# Side-chain changes in a minibinder against a DNA polymerase III delta domain protein

How can a small helical protein cover a surface where greasy leucine and methionine side chains lie among lysines, serines and a glutamate? Nonpolar groups gain from burial, while polar groups need partners to replace the water they lose. The target posing this problem is a DNA polymerase III delta N-terminal domain-containing protein from Candidatus Adlerbacteria.

Target sequence: MHHAYYIEGPLSLFEPYVAQMKPLWAEKFDRFGVDDARALIERSQLKNFGEATFLIAVGSITTEAQQALLKLFEEPQMGTTFVLIVPHGTIIPTLRSRMLPYPRQDDILPLQDAARFNLATQFLKSSQKERSDYVVKLLKDDEGAREAVRALLNELERELHVRLRKSHIREMREGLEDIAKVRSYVGDRSPSLKMLMEHLALSIPILK

Starting binder: GMTPEELSYYRFKLATKRILERFIRLSGGEDREFFERKLRETEEMIREYRAEARRRARRRARRGGRPPR

Predicted starting complex, target first:
Amino acid sequence: MHHAYYIEGPLSLFEPYVAQMKPLWAEKFDRFGVDDARALIERSQLKNFGEATFLIAVGSITTEAQQALLKLFEEPQMGTTFVLIVPHGTIIPTLRSRMLPYPRQDDILPLQDAARFNLATQFLKSSQKERSDYVVKLLKDDEGAREAVRALLNELERELHVRLRKSHIREMREGLEDIAKVRSYVGDRSPSLKMLMEHLALSIPILK
Amino acid sequence: GMTPEELSYYRFKLATKRILERFIRLSGGEDREFFERKLRETEEMIREYRAEARRRARRRARRGGRPPR
């Protein structure tokens, strides 16, 4: 049994994982700092009998806190397991090397994996014709269309931000500007959702 | 003239038209046929919108109680 696991995803995964795992201790942090890491270390050193799981979910985590956790994970207490829910791309390489990905949980991870096998990634890799066909399907249910568009815009924005940070590409920045422009009209009666999404299908670059 | 909302719609559709024109120059075959079809649709929407905007402008002028100039 390994002593440390990570789950990359949003803070909203905290409640489902608490319910499934029933950990000895669980806490959610908007920001996890070095003082929080020290408190976790102190709590993990309290005596317990049998297996103990500590679940921590963070909206962000400082480098100093991650360095403090390195020491904890190098000298784990027998029978103690740590599970850390963190945003994607947050874990520094040295900390990641001491952790394993938490085993797949189909009941919970369909939400996370559905977001990762997501329509935004499919959209970005699709041709303009495929995007046009998808827009027709997206807008089929008129009552739900506005919410569906907002959700897609959120996911497109997130994916382009991730790629922009890896590589400064003008097309990604221009794509984000177009998404922002389209979003500003989504609440309006004109332009229509169809016009907005057909424009976006053309203006957003195709990613490989 | 046009209202700010009408100008925004018109500018938005013109931006779409420019993108389509660029893709047509850079593509061939089935891709080009697709973009040409979308360009025709966009041009029709622009024509219809301009005509409707002119009718709305004339109605606004008549509601002001003065004959058109």

All structures here are computed, so every effect on binding is a prediction rather than a measurement. The binder has 69 residues, and every residue numbered above 100 belongs to the target. Each mutant is made from, and compared with, the best design so far, called the template.

1. Phe35, on the binder's second helix, rests against the target's Gln128 and Leu202. Would leucine in its place be expected to raise or lower binding? Lower it sharply, most likely. The mutant has no reliable modelled position on the target, so its contacts cannot explain the loss. The starting design remains the template.

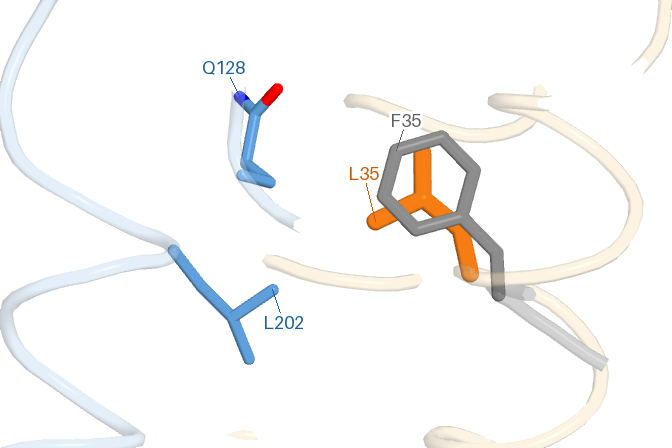
Leucine in place of Phe35 near Gln128 and Leu202, with the old side chain gray, the new one orange and target residues blue. Throughout, dashed lines are the polar contacts of just the one model drawn; the description keeps to bonds found in a majority of the models.

2. Ile19, on the first helix, touches Leu202 and Ser203, while Met45, on the second, touches Met195. What do leucine in place of Ile19 and tyrosine in place of Met45 do together? They greatly enhance predicted binding, and this mutant becomes the template. Leu19 meets Ser203, while Tyr45 lies against Ser192 and Met195 and hydrogen-bonds to the Ser192 backbone. The binder's Ser8, Tyr9 and Lys13 also gain contacts. Tyrosine's pairing of a ring with a hydroxyl may help, but neither change can be credited alone.

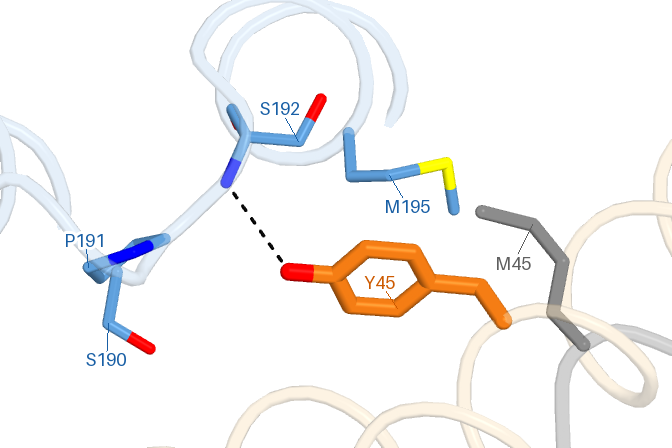
Tyrosine in place of Met45, with the target's Ser190, Pro191, Ser192 and Met195.

3. Ser8, on the first helix, hydrogen-bonds to Tyr185 through its side chain and backbone. Would you keep or drop a mutant with leucine there? Drop it; predicted binding suffers badly. Leu8 presses against Tyr185 without those bonds, and Tyr9, Lys13 and Thr16 lose contacts, although Tyr9 newly reaches Ser192. A small polar side chain probably lets this helix settle in a way that a bulky one cannot.

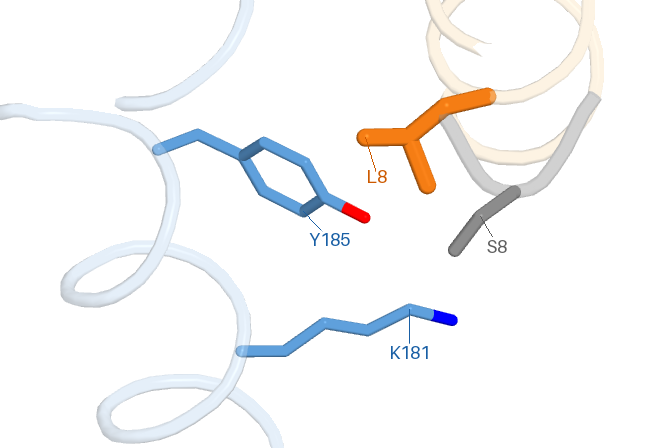
Leucine in place of Ser8, with the target's Lys181 and Tyr185.

4. Phe34, on the second helix, lies across Gln128, Lys129 and Ser132. Should threonine in its place raise or lower binding? Lower it greatly, the prediction says. No trustworthy bound arrangement emerges. The ring plausibly covers the carbon portions of these polar target residues, which threonine is too short to span.

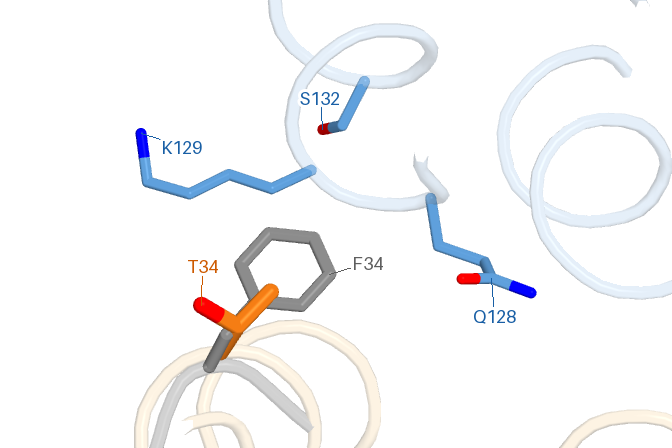
Threonine in place of Phe34, overlaid on the template's pose, with the target's Gln128, Lys129 and Ser132.

5. Phe23, on the first helix, contacts Gln128 and Leu202. What does isoleucine in its place do to binding? It severely impairs predicted binding, leaving the binder's placement uncertain. Since isoleucine is also nonpolar, the ring's reach or flat shape seems to matter.

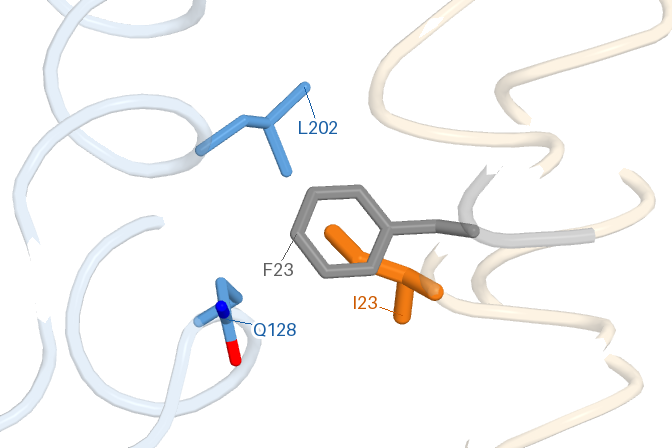
Isoleucine in place of Phe23, with the target's Gln128 and Leu202.

6. Phe34 and Phe35 together cover Gln128, Lys129, Ser132 and Leu202. Would you keep a mutant with asparagine in place of Phe34 and threonine in place of Phe35? Drop it; computed binding falls steeply, and no convincing complex forms. Losing the Phe34 ring could be enough, as mutant 4 suggests, but this pair does not separate the effects.

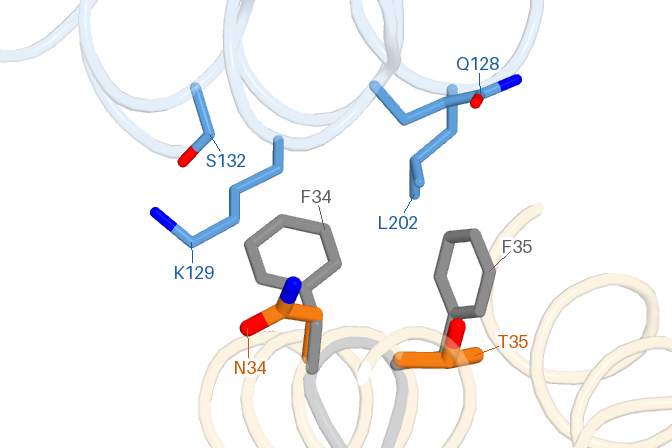
Asparagine in place of Phe34 and threonine in place of Phe35, overlaid on the template's pose, with the target's Gln128, Lys129, Ser132 and Leu202.

7. Tyr45 touches Ser192 and Met195 and bonds to the Ser192 backbone. Would glutamine in its place be expected to raise or lower binding? Lower it, most likely. Gln45 only grazes Met195, and the salt bridge from Glu41 to Lys194 disappears, as do the Lys13 hydrogen bond and Thr42 contact with Met195. A flexible amide appears to be a poor substitute for a rigid ring bearing a hydroxyl.

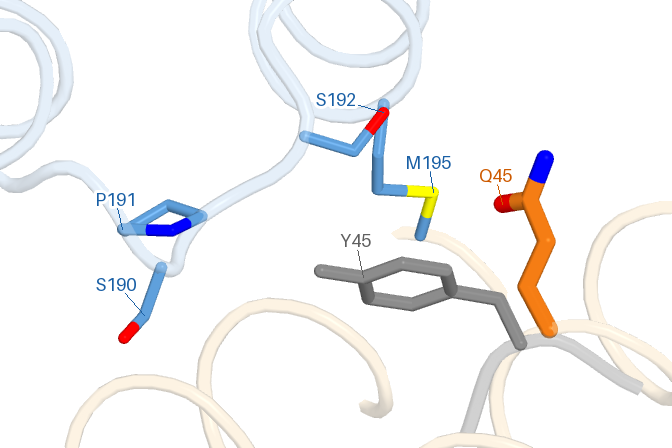
Glutamine in place of Tyr45, with the target's Ser190, Pro191, Ser192 and Met195.

8. Lys13, on the first helix, leans on Met195 and hydrogen-bonds to its backbone. What does leucine in place of Lys13 do? It enhances predicted binding and is carried into the template. Leu13 keeps the Met195 contact without the bond, while Tyr9 gives up Leu196 and bonds to the Ser192 backbone. Burying leucine beside methionine probably costs less than stripping water from a charged lysine.

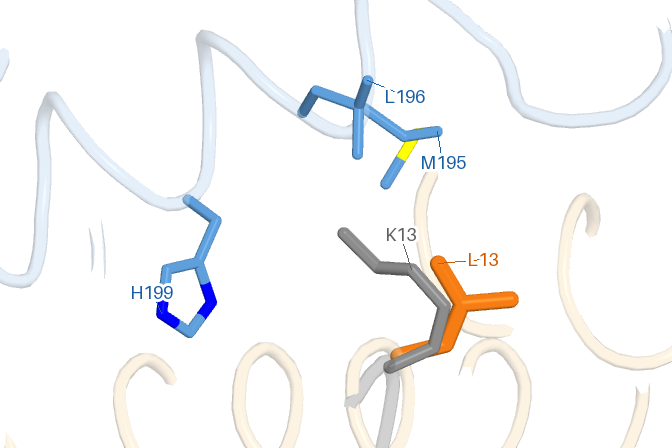
Leucine in place of Lys13, with the target's Met195, Leu196 and His199.

9. Tyr45 still sits against Met195 and bonds to the Ser192 backbone. Is tryptophan in place of Tyr45 one to keep or drop? Drop it; modelled binding suffers. Trp45 touches Ser192 and Met195, but neither it nor Tyr9 bonds to the Ser192 backbone, and Leu13 loses Met195. The larger ring apparently cannot make up for the hydroxyl and may disturb its neighbors.

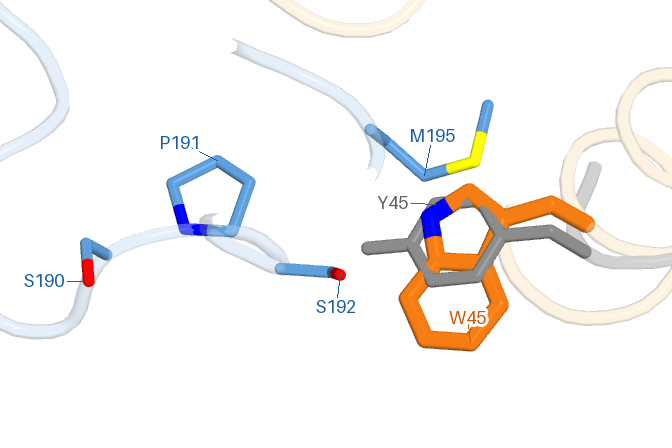
Tryptophan in place of Tyr45, with the target's Ser190, Pro191, Ser192 and Met195.

10. Phe35 contacts Gln128 and Leu202 in this template too. Would threonine in its place, on its own, be expected to raise or lower binding? Neither; binding likely stays about the same. Thr35 makes no lasting contact with the target, while Lys38 gains packing against Glu198. The ring thus seems dispensable here, which points to the Phe34 change in mutant 6. The contacts do not explain why leucine fares so badly in mutant 1, though its template differs.

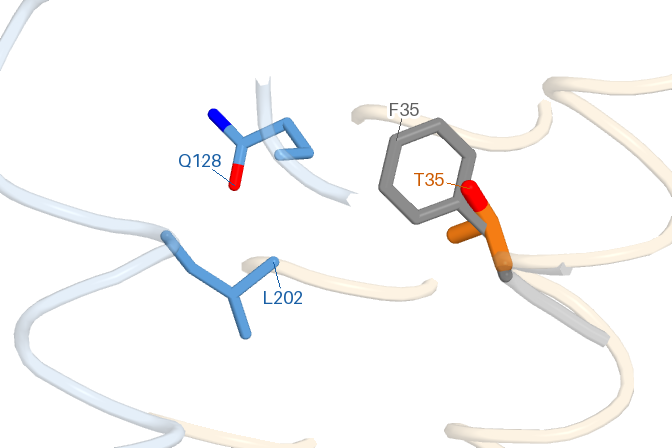
Threonine in place of Phe35, with the target's Gln128 and Leu202.

11. Phe12, on the first helix, nestles among Lys181, Val182, Tyr185, Leu196 and His199, while Thr42, on the second, touches Met195. What do leucine in place of Phe12 and arginine in place of Thr42 do? They leave predicted binding about unchanged, and the template stands. Leu12 retains only Lys181 and His199, while Arg42 adds a bond to the Met195 backbone. Elsewhere, Tyr9 and Lys38 gain packing, and Glu41 nears the like-charged Glu198. Gains and losses may cancel.

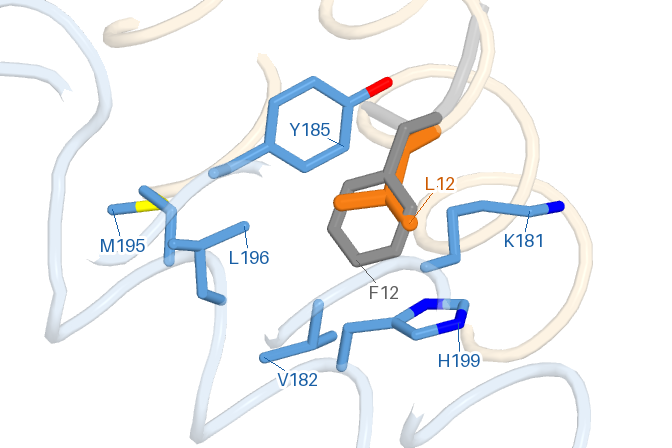
Leucine in place of Phe12, with the target's Lys181, Val182, Tyr185, Met195, Leu196 and His199.

12. Phe12 counts the nonpolar Val182 and Leu196 among its partners. Would you keep or drop glutamine in its place? Drop it; binding is predicted to suffer. Gln12 touches Lys181, Tyr185 and His199 and hydrogen-bonds to the histidine, but misses Val182 and Leu196. The new bond probably does not repay the lost nonpolar burial.

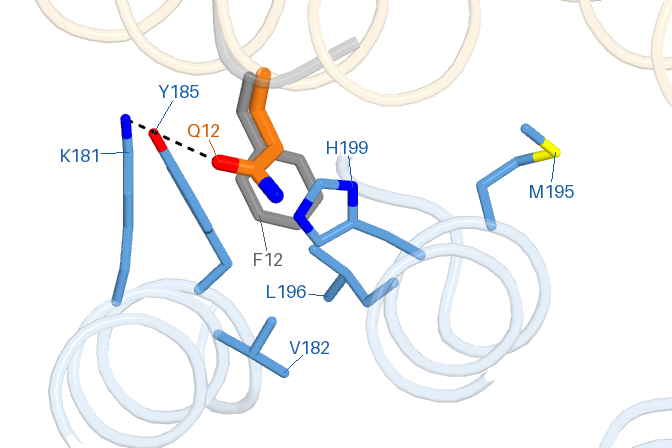
Glutamine in place of Phe12, with the target's Lys181, Val182, Tyr185, Met195, Leu196 and His199.

13. Leu19 now touches Leu202 and Ser203, and Tyr45 meets Ser192 and Met195. Would tyrosine in place of Leu19, with glutamine in place of Tyr45, raise or lower predicted binding? Lower it, most likely. Tyr19 adds contact with His199, but Gln45 keeps only Met195, and Tyr9 also loses its bond to Ser192. Given mutant 7, glutamine could account for the decline, leaving the effect of Tyr19 unknown.

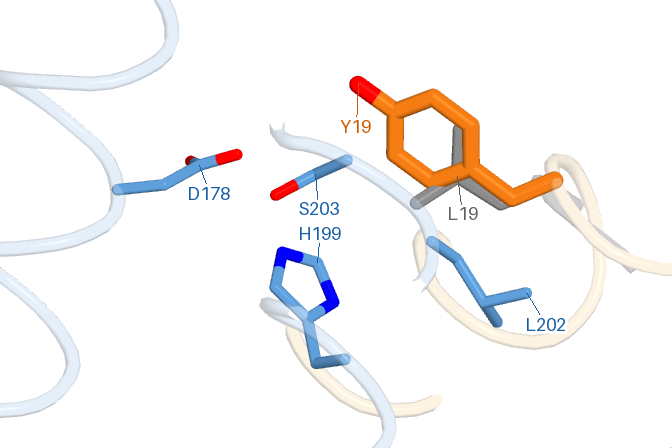
Tyrosine in place of Leu19, with the target's Asp178, His199, Leu202 and Ser203.

14. Phe12 fills the patch around Val182 and Leu196, while Tyr45 bonds to the Ser192 backbone. What do leucine in place of Phe12 and phenylalanine in place of Tyr45 do? They impair modelled binding. Leu12 loses Val182, Phe45 preserves the packing but not the bond, and Thr16 no longer rests against His199. The missing hydroxyl is a plausible cause, consistent with the other replacements for Tyr45, although Leu12 may contribute.

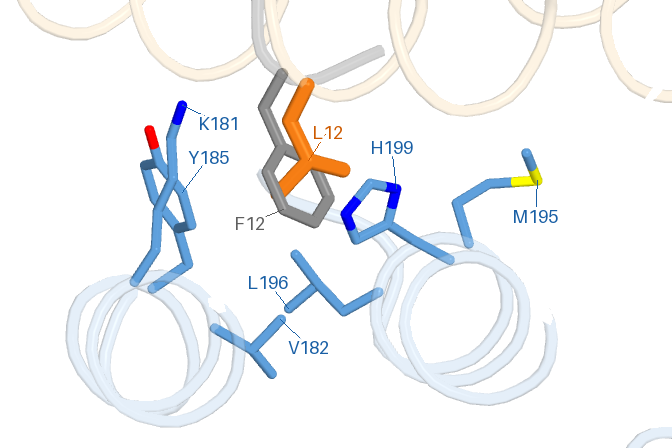
Leucine in place of Phe12, shown among the target's Lys181, Val182, Tyr185, Met195, Leu196 and His199.

15. Lys38, on the second helix, hydrogen-bonds to Ser132 and forms a salt bridge with Glu198, close to the like-charged Lys194. Would you keep or drop asparagine in its place? Either way; predicted binding hardly shifts, and the template retains lysine. Asn38 merely brushes Glu198. Relief from repulsion may offset the lost attractions.

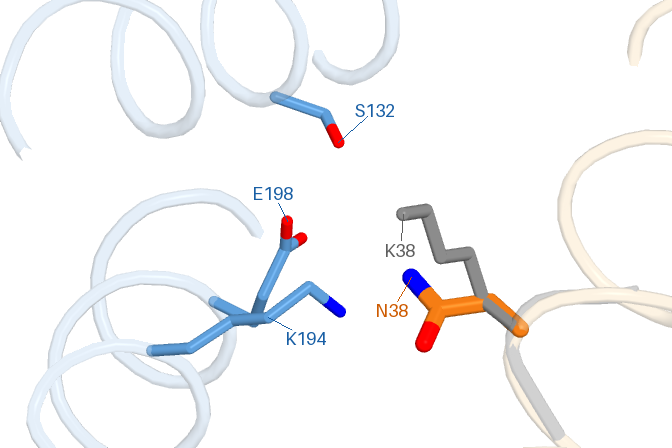
Asparagine in place of Lys38, with the target's Ser132, Lys194 and Glu198.

The best design overall is mutant 8, with leucine in place of Lys13, leucine in place of Ile19 and tyrosine in place of Met45. It is predicted to bind far better than the start, and its interface is modelled with confidence.

Final sequence: GMTPEELSYYRFLLATKRLLERFIRLSGGEDREFFERKLRETEEYIREYRAEARRRARRRARRGGRPPR

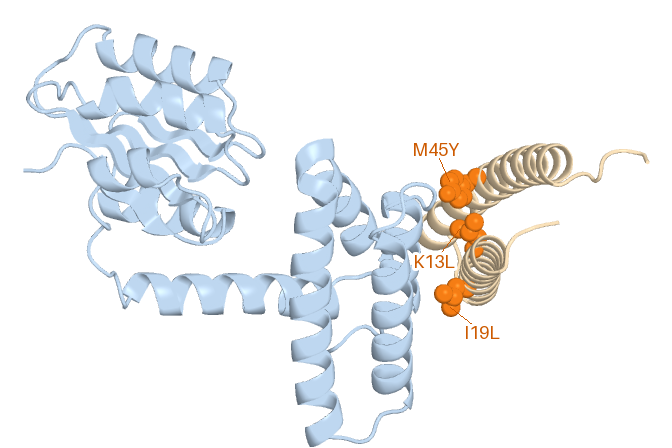
The final complex, with the target pale blue, the binder pale orange and side chains that differ from the start as orange spheres.

For this target, the predictions favor aromatic rings at binder positions 12, 23 and 34, covering the Val182 and Leu196 patch, Leu202, and the helix bearing Gln128, respectively. They also favor a small hydrogen-bonding serine at 8 beside Tyr185, a nonpolar leucine at 13 beside Met195, and tyrosine at 45 to combine packing with a bond to the Ser192 backbone. Leucine at 19 accompanies a large predicted gain but is never tested alone. Position 38 tolerates asparagine, while tolerance at 35 appears to depend on the substitute or the template. The changes to avoid are a bulky nonpolar residue at 8, a polar amide at 12, smaller nonaromatic residues at 23 or 34, and replacements at 45 that give up the backbone bond.